A nanobody against a DUF503 domain-containing protein

A glycine, with no side chain to cover it, lay among the valines and isoleucines of a β-sheet in the target, a DUF503 domain-containing protein from Chloroflexota. The binder was a nanobody modelled against that sheet. All structures and changes in binding described here came from prediction, not experiment.

Target sequence: MHIGACTLTLNIHSSRSLKDKRQILRSITDRLKHRFNVSVSEVDNNNSWTTATLGIVCVSNDKQFTNELISRAINFVNSDRLPIEILDTSTDIISGSN

Starting nanobody: QVQLQESGGGLVQAGGSLRLSCAASGRTSGLLIMGWFRQAPGKEREFVTAINSDGGYTNYADSVKGRFTISRDNAKNTAYLQMNSLKPEDTAVYYCAGLQFNPDNPTKVDIYWGQGTQVTVSS

Modelled complex:
Amino acid sequence: MHIGACTLTLNIHSSRSLKDKRQILRSITDRLKHRFNVSVSEVDNNNSWTTATLGIVCVSNDKQFTNELISRAINFVNSDRLPIEILDTSTDIISGSN
Amino acid sequence: QVQLQESGGGLVQAGGSLRLSCAASGRTSGLLIMGWFRQAPGKEREFVTAINSDGGYTNYADSVKGRFTISRDNAKNTAYLQMNSLKPEDTAVYYCAGLQFNPDNPTKVDIYWGQGTQVTVSS
Repeated sequence: MHIGACTLTLNIHSSRSLKDKRQILRSITDRLKHRFNVSVSEVDNNNSWTTATLGIVCVSNDKQFTNELISRAINFVNSDRLPIEILDTSTDIISGSN
Repeated sequence: QVQLQESGGGLVQAGGSLRLSCAASGRTSGLLIMGWFRQAPGKEREFVTAINSDGGYTNYADSVKGRFTISRDNAKNTAYLQMNSLKPEDTAVYYCAGLQFNPDNPTKVDIYWGQGTQVTVSS
């Protein structure tokens, strides 16, 4: 079994309020969930108008597939179509013999 | 600290059904994913199915698609696995698991495991 996890620290420099940030994040997370079979959530609750941390998780029995799915999700977030910038990426793969 | 307790395992004839339950207790508010894994004797633990907190993410191993259904009752902090059309190959210890991003280091995932419940499918 394999658990793919990724945290993305985002700069949303067009955001002018917490409301703006929430709207932009909702759009990003909805697009991710629609395109990829992944769990997406905000994992660090800060009061910044312009920064956010997203957590992305998937679980399968195929390590290669899990890695590729996480990579595709990251590439989607990093595309020119989104009004955000990735400041930091941390990935972790947990393989379960124990 | 999250504790998970499975129930509902047992002996069943091929073609039969079982429903497993996994009750979570403790600091459950951070559980993002609940899921089921299984381990047959001499084999590695394998992923069976998982569901996230709002039900928007689900995944099933190919070997159980169409036969198994995961659900979650957040009011009871409980996940359920409905297993239909059981086969001898489904014989294993079934483990419930819970996953959360570590609140002190959100780049890491914490995994909480239940003690397991035996499912035996006779031919």

Residues are numbered sequentially along each chain, without an antibody numbering scheme. The glycine was the target's Gly55, which lay beneath the binder's CDR3 residue Phe101. Each round made substitutions in the baseline, the best design up to that point, and was compared with it.

Round 1. I33Y, Y57K, P106D and T107L together were predicted to destabilize the complex greatly, and were discarded. No reliable binding geometry emerged. The binder's Tyr57, in CDR2, had lain across target Asn37, Val38, Ser39 and Cys58 and hydrogen-bonded to the Val59 backbone. Lysine would poorly replace that ring, but no single substitution could be blamed.

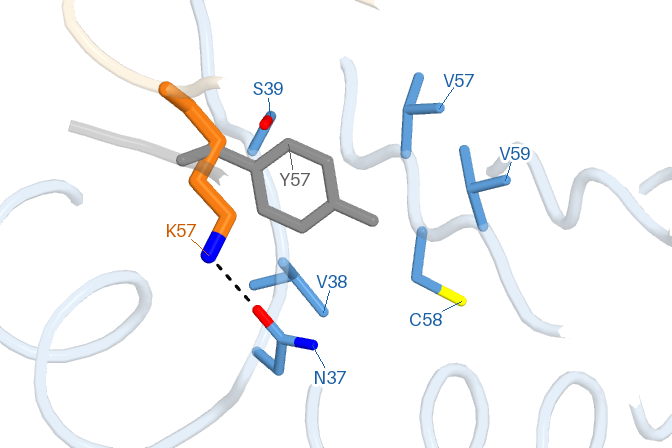
Y57K near target Asn37, Ser39 and Val59, with the old side chain gray, the new one orange and target residues blue. Here and below, any dashes link polar atoms that lie close in one sampled model; the text follows the consensus of the predictions, so the two can differ.

Round 2. V109L, in CDR3, raised the predicted affinity and entered the baseline. Valine had touched only target Ile94, whereas leucine also reached Ala5. The extra carbon probably covered more of this nonpolar patch. Elsewhere, binder Ile33 settled against target Ser39.

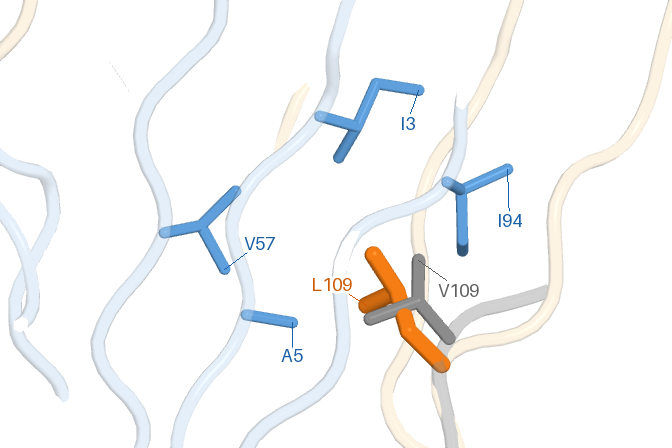
V109L with target Ile3, Ala5, Val57 and Ile94.

Round 3. P106E, also in CDR3, left the predicted affinity about the same and was not kept. Proline had grazed target Thr7, Val43 and Asp44. Glutamate rested against Asp44, bringing two negative charges together, while binder Leu109 gained contact with target Val57. Repulsion may have offset the added packing.

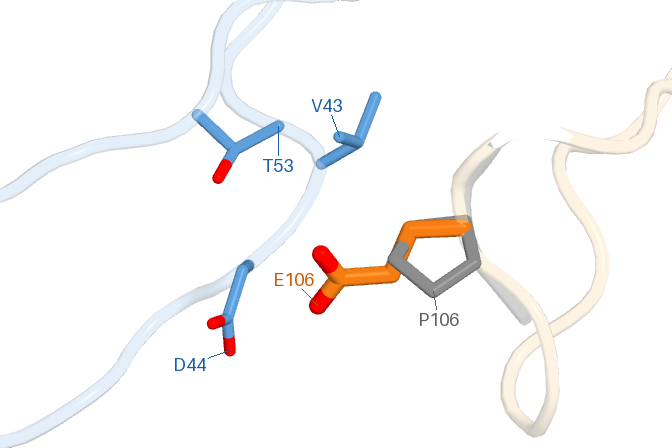
P106E with target Val43, Asp44 and Thr53.

Round 4. I33F, in CDR1, was expected to hurt binding badly and was dropped. Isoleucine had fitted against target Ser39 and Val57, but with phenylalanine the nanobody could not be placed with confidence. Both residues are hydrophobic, so the size and shape of the ring were the likely difficulty.

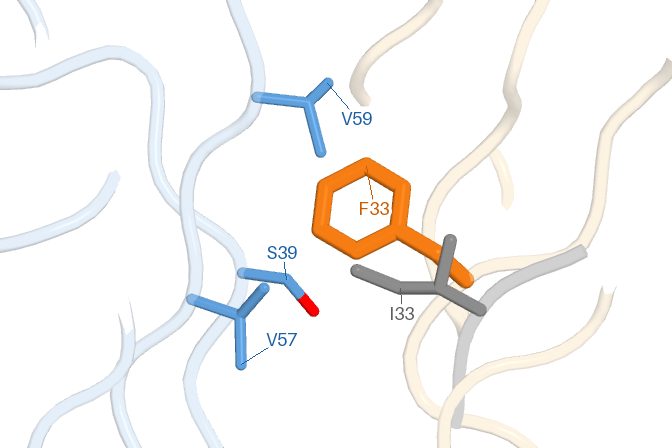
I33F with target Ser39, Val57 and Val59.

Round 5. With D54Y, N59G, F101Y and P106T, predicted affinity fell steeply, and the baseline stood. The modelled arrangement was too uncertain to interpret. Binder Phe101 had covered target Ala5, Thr7, Val43, Gly55 and Val57, a mostly nonpolar floor where a tyrosine hydroxyl might lack a partner. Glycine also removed the binder amide that had bonded to the target's Val59 backbone. These effects could not be separated.

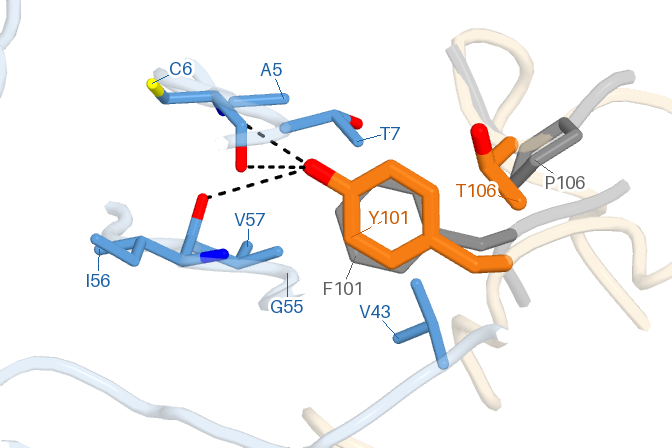
F101Y and P106T with target residues including Ala5, Thr7, Val43 and Gly55.

Round 6. L32Q, in CDR1, was predicted to stabilize the complex and was carried forward. Leucine had leaned on target Val57. Glutamine instead hydrogen-bonded to the backbones of target Ser39 and Gly55 and to the Ser39 side chain. Its amide can both donate and accept, and apparently satisfied polar groups that leucine could not. Binder Phe101 also gained contact with target Cys6, while binder Ile33 drew away from Ser39.

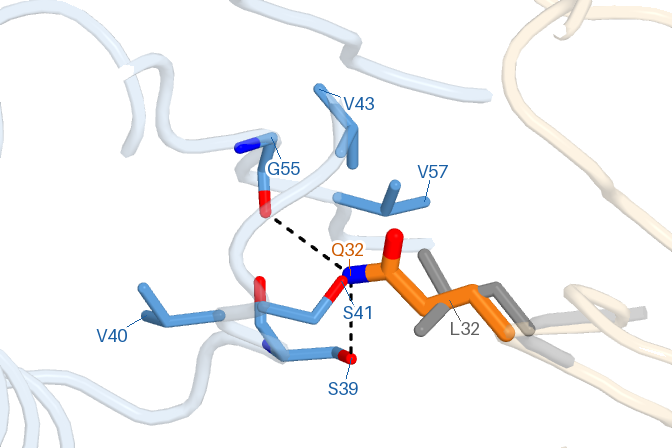
L32Q with target Ser39, Ser41, Gly55 and Val57.

Round 7. G56S, in CDR2, was expected neither to help nor to hurt, and the baseline was retained. The binder's glycine had made no lasting contact, and serine only brushed target Lys33, probably too lightly to matter.

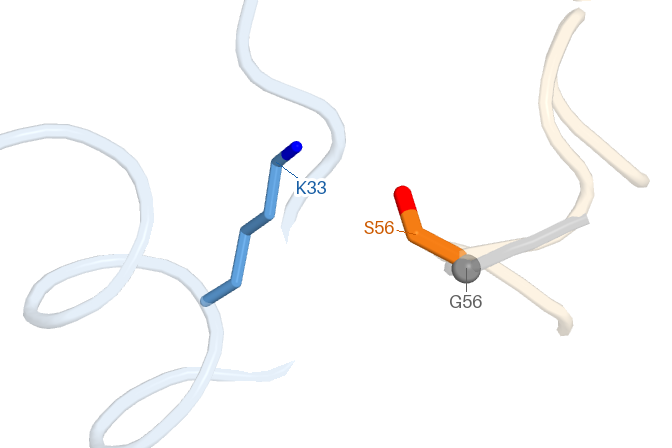
G56S with target Lys33.

Round 8. Combining N52R, T58I, L99R and I111S gave a far lower predicted affinity, so none was kept. The variant had no dependable placement. Binder Leu99 and Ile111 had both rested on target Ile3, with Ile111 also on Ile94, and arginine and serine would suit those hydrocarbon side chains poorly. In CDR2, Asn52 had bonded to target Ser39, and Thr58 through a backbone hydrogen bond to Asn37. Any of the four might have contributed.

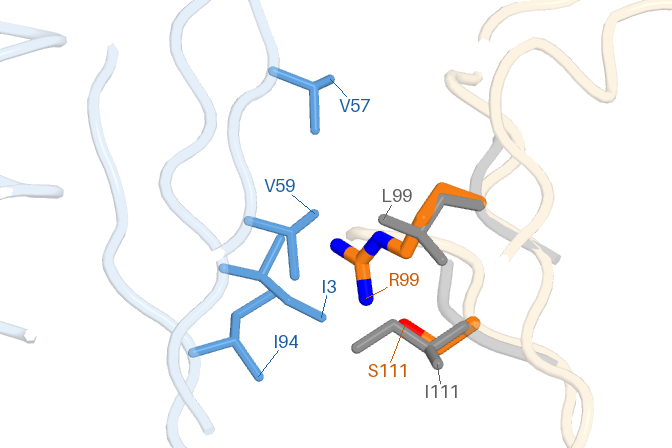
L99R and I111S, laid onto the earlier design's pose, with target Ile3, Val57, Val59 and Ile94.

Round 9. I33V, Y57I, L99M and L109Y were together expected to hurt severely and were set aside. No credible complex was obtained. Isoleucine could not reproduce the hydrogen bond from binder Tyr57 to the target backbone, and tyrosine may have been too bulky where binder Leu109 met target Ala5 and Ile94. The milder changes, over target Val57 and Ile3, could not be judged separately.

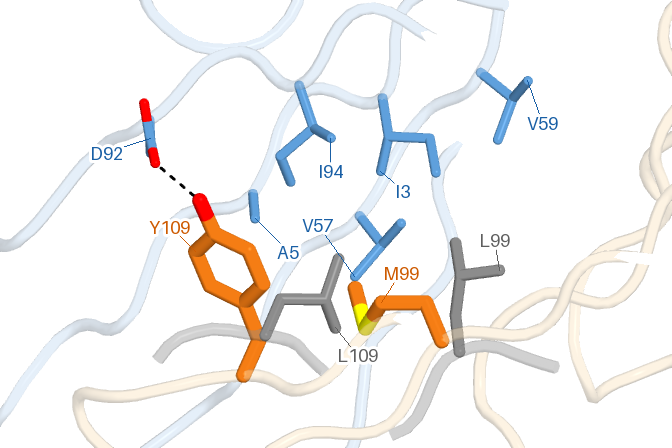
L109Y and L99M with target residues including Ile3, Ala5 and Ile94.

Round 10. Predicted affinity was higher with I33V, N52S, S53A and G56S, and all four joined the baseline. Binder Val33 kept the contact with target Val57, while Ser52 gave up asparagine's hydrogen bond to target Ser39. Binder Ala53 had no steady partner, Ser56 skimmed target Lys33, and Phe101 added contact with target Ile56. Smaller side chains may have allowed closer seating, but the contacts neither clearly explained the gain nor assigned it to one substitution.

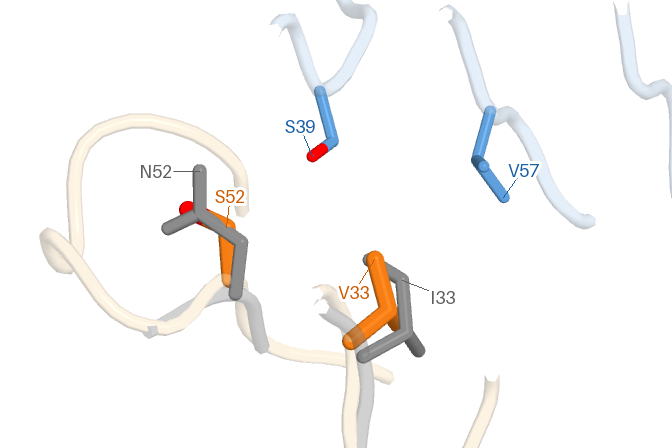
I33V and N52S with target Ser39 and Val57.

Round 11. I111V, in CDR3, made little difference to the predicted stability and was not adopted. The shorter side chain held target Ile3 but lost Ile94, and binder Pro106 lost its contact with target Asp44. Binder Leu109 still covered Ile94, which perhaps made the trimming tolerable.

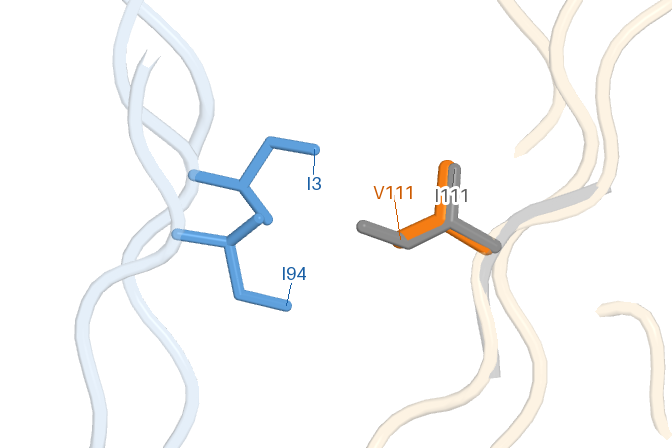
I111V with target Ile3 and Ile94.

Round 12. V33Y was predicted to destabilize the complex markedly, and valine stayed. Tyrosine kept the contact with target Val57, pressed on Ser39 and bonded to its backbone, and binder Pro106 gained contacts with target Thr7 and Val43. However, binder Gln32 lost its hydrogen bonds to Ser39 and its packing on target Ser41. The ring seemed to crowd its neighbour, in keeping with the difficulty phenylalanine had met here.

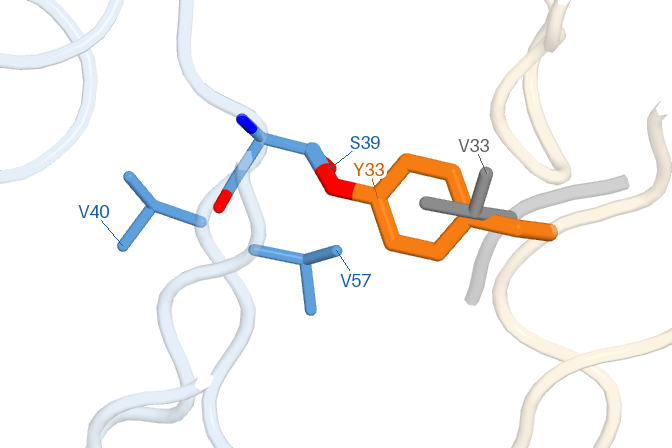
V33Y with target Ser39, Val40 and Val57.

Round 13. For N59D, in CDR2, predicted affinity was essentially unchanged, and asparagine was retained. Its hydrogen bond to the target's Val59 backbone gave way to one between aspartate and target Asn37, apparently an even exchange.

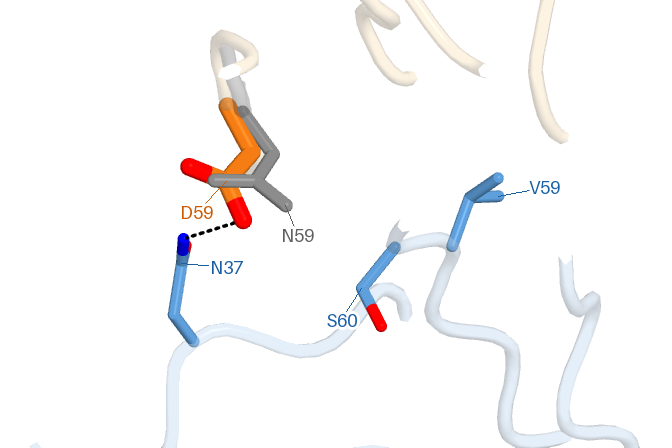
N59D with target Asn37, Val59 and Ser60.

Round 14. Q32N, V33Y, F101L and L109V lowered the predicted affinity sharply and were rejected. The binding geometry became uncertain. V33Y alone had already caused a large predicted loss, so little could be learned about the others. Each shrank a binder side chain in contact with the target: Gln32 at Ser39, Phe101 over Gly55 and Leu109 on Ala5.

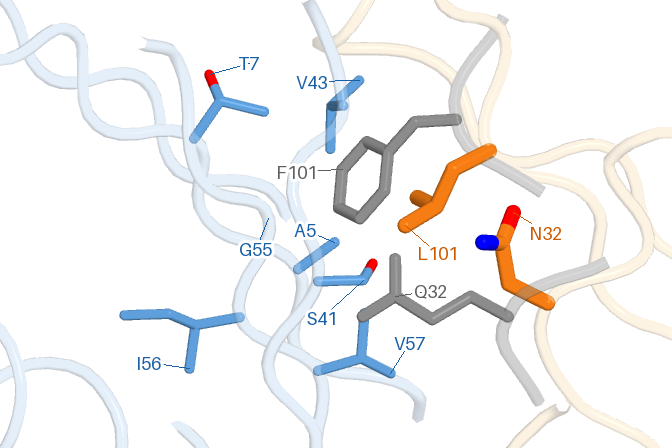
F101L and Q32N with target residues including Ser41, Val43, Gly55 and Val57.

Round 15. A53W, in CDR2, was expected to be roughly neutral and was not kept. Neither alanine nor tryptophan made steady contact with the target, suggesting that this position faced solvent.

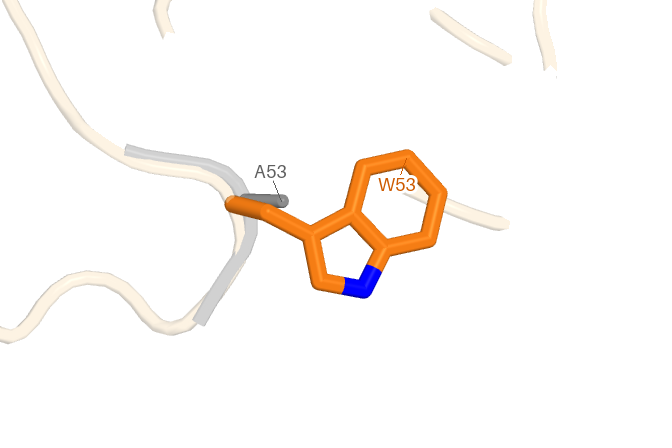
A53W, with no target residue close enough to be drawn.

Round 16. T107N, in CDR3, had no clear effect on predicted affinity, leaving the baseline in place. Asparagine preserved threonine's contact with target Ser90 and added a hydrogen bond to Thr7. That bond may merely have replaced one to water.

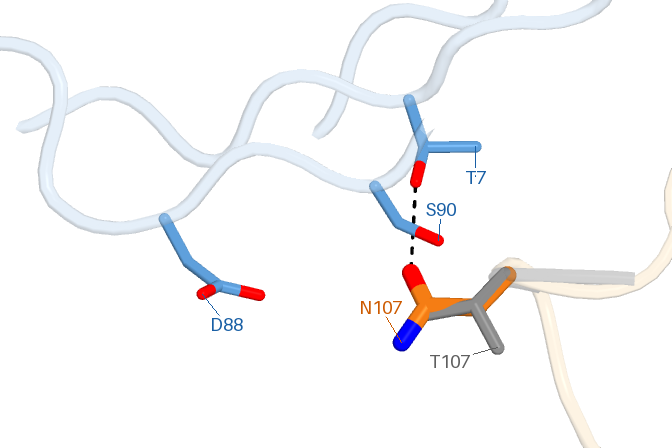
T107N with target Thr7, Asp88 and Ser90.

The best design was the one from round 10, carrying L32Q, I33V, N52S, S53A, G56S and V109L. Its interface was modelled confidently, and its predicted affinity was far higher than at the start.

Final nanobody: QVQLQESGGGLVQAGGSLRLSCAASGRTSGLQVMGWFRQAPGKEREFVTAISADGSYTNYADSVKGRFTISRDNAKNTAYLQMNSLKPEDTAVYYCAGLQFNPDNPTKLDIYWGQGTQVTVSS

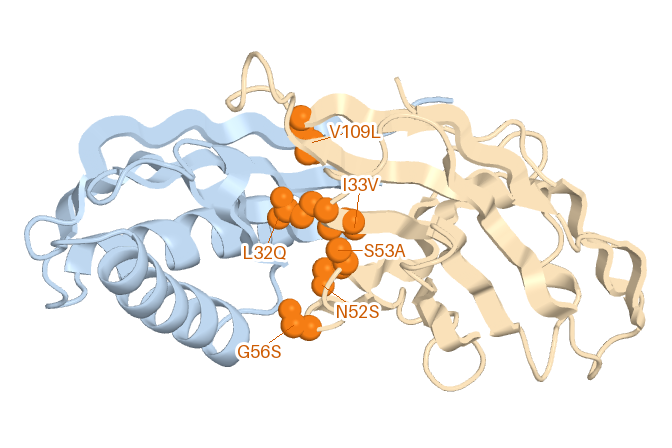
The final complex, with the target pale blue, the binder pale orange and side chains that differ from the start as orange spheres.

The predictions favored hydrophobic cover for the target's sheet. Binder Phe101 lay over Gly55 and its neighbours, while Leu99, Leu109 and Ile111 covered Ile3, Ala5 and Ile94, with leucine preferred to valine at 109. Framework Phe37, Phe47 and Trp113 extended this cover to target Met1, Val59 and Ser60, although they were never varied.

Beside that surface, the predictions favored hydrogen bonds to the target backbone, most clearly from binder Gln32 to Ser39 and Gly55. Binder Tyr57 bonded to the Val59 backbone, and binder Asp54 formed a salt bridge with target Lys33, but neither was tested alone. Binder positions 53, 56, 59, 106 and 107 tolerated the single substitutions tried. The clearest thing to avoid was an aromatic ring at binder position 33, where a compact, branched side chain suited target Val57 and appeared to leave room for Gln32.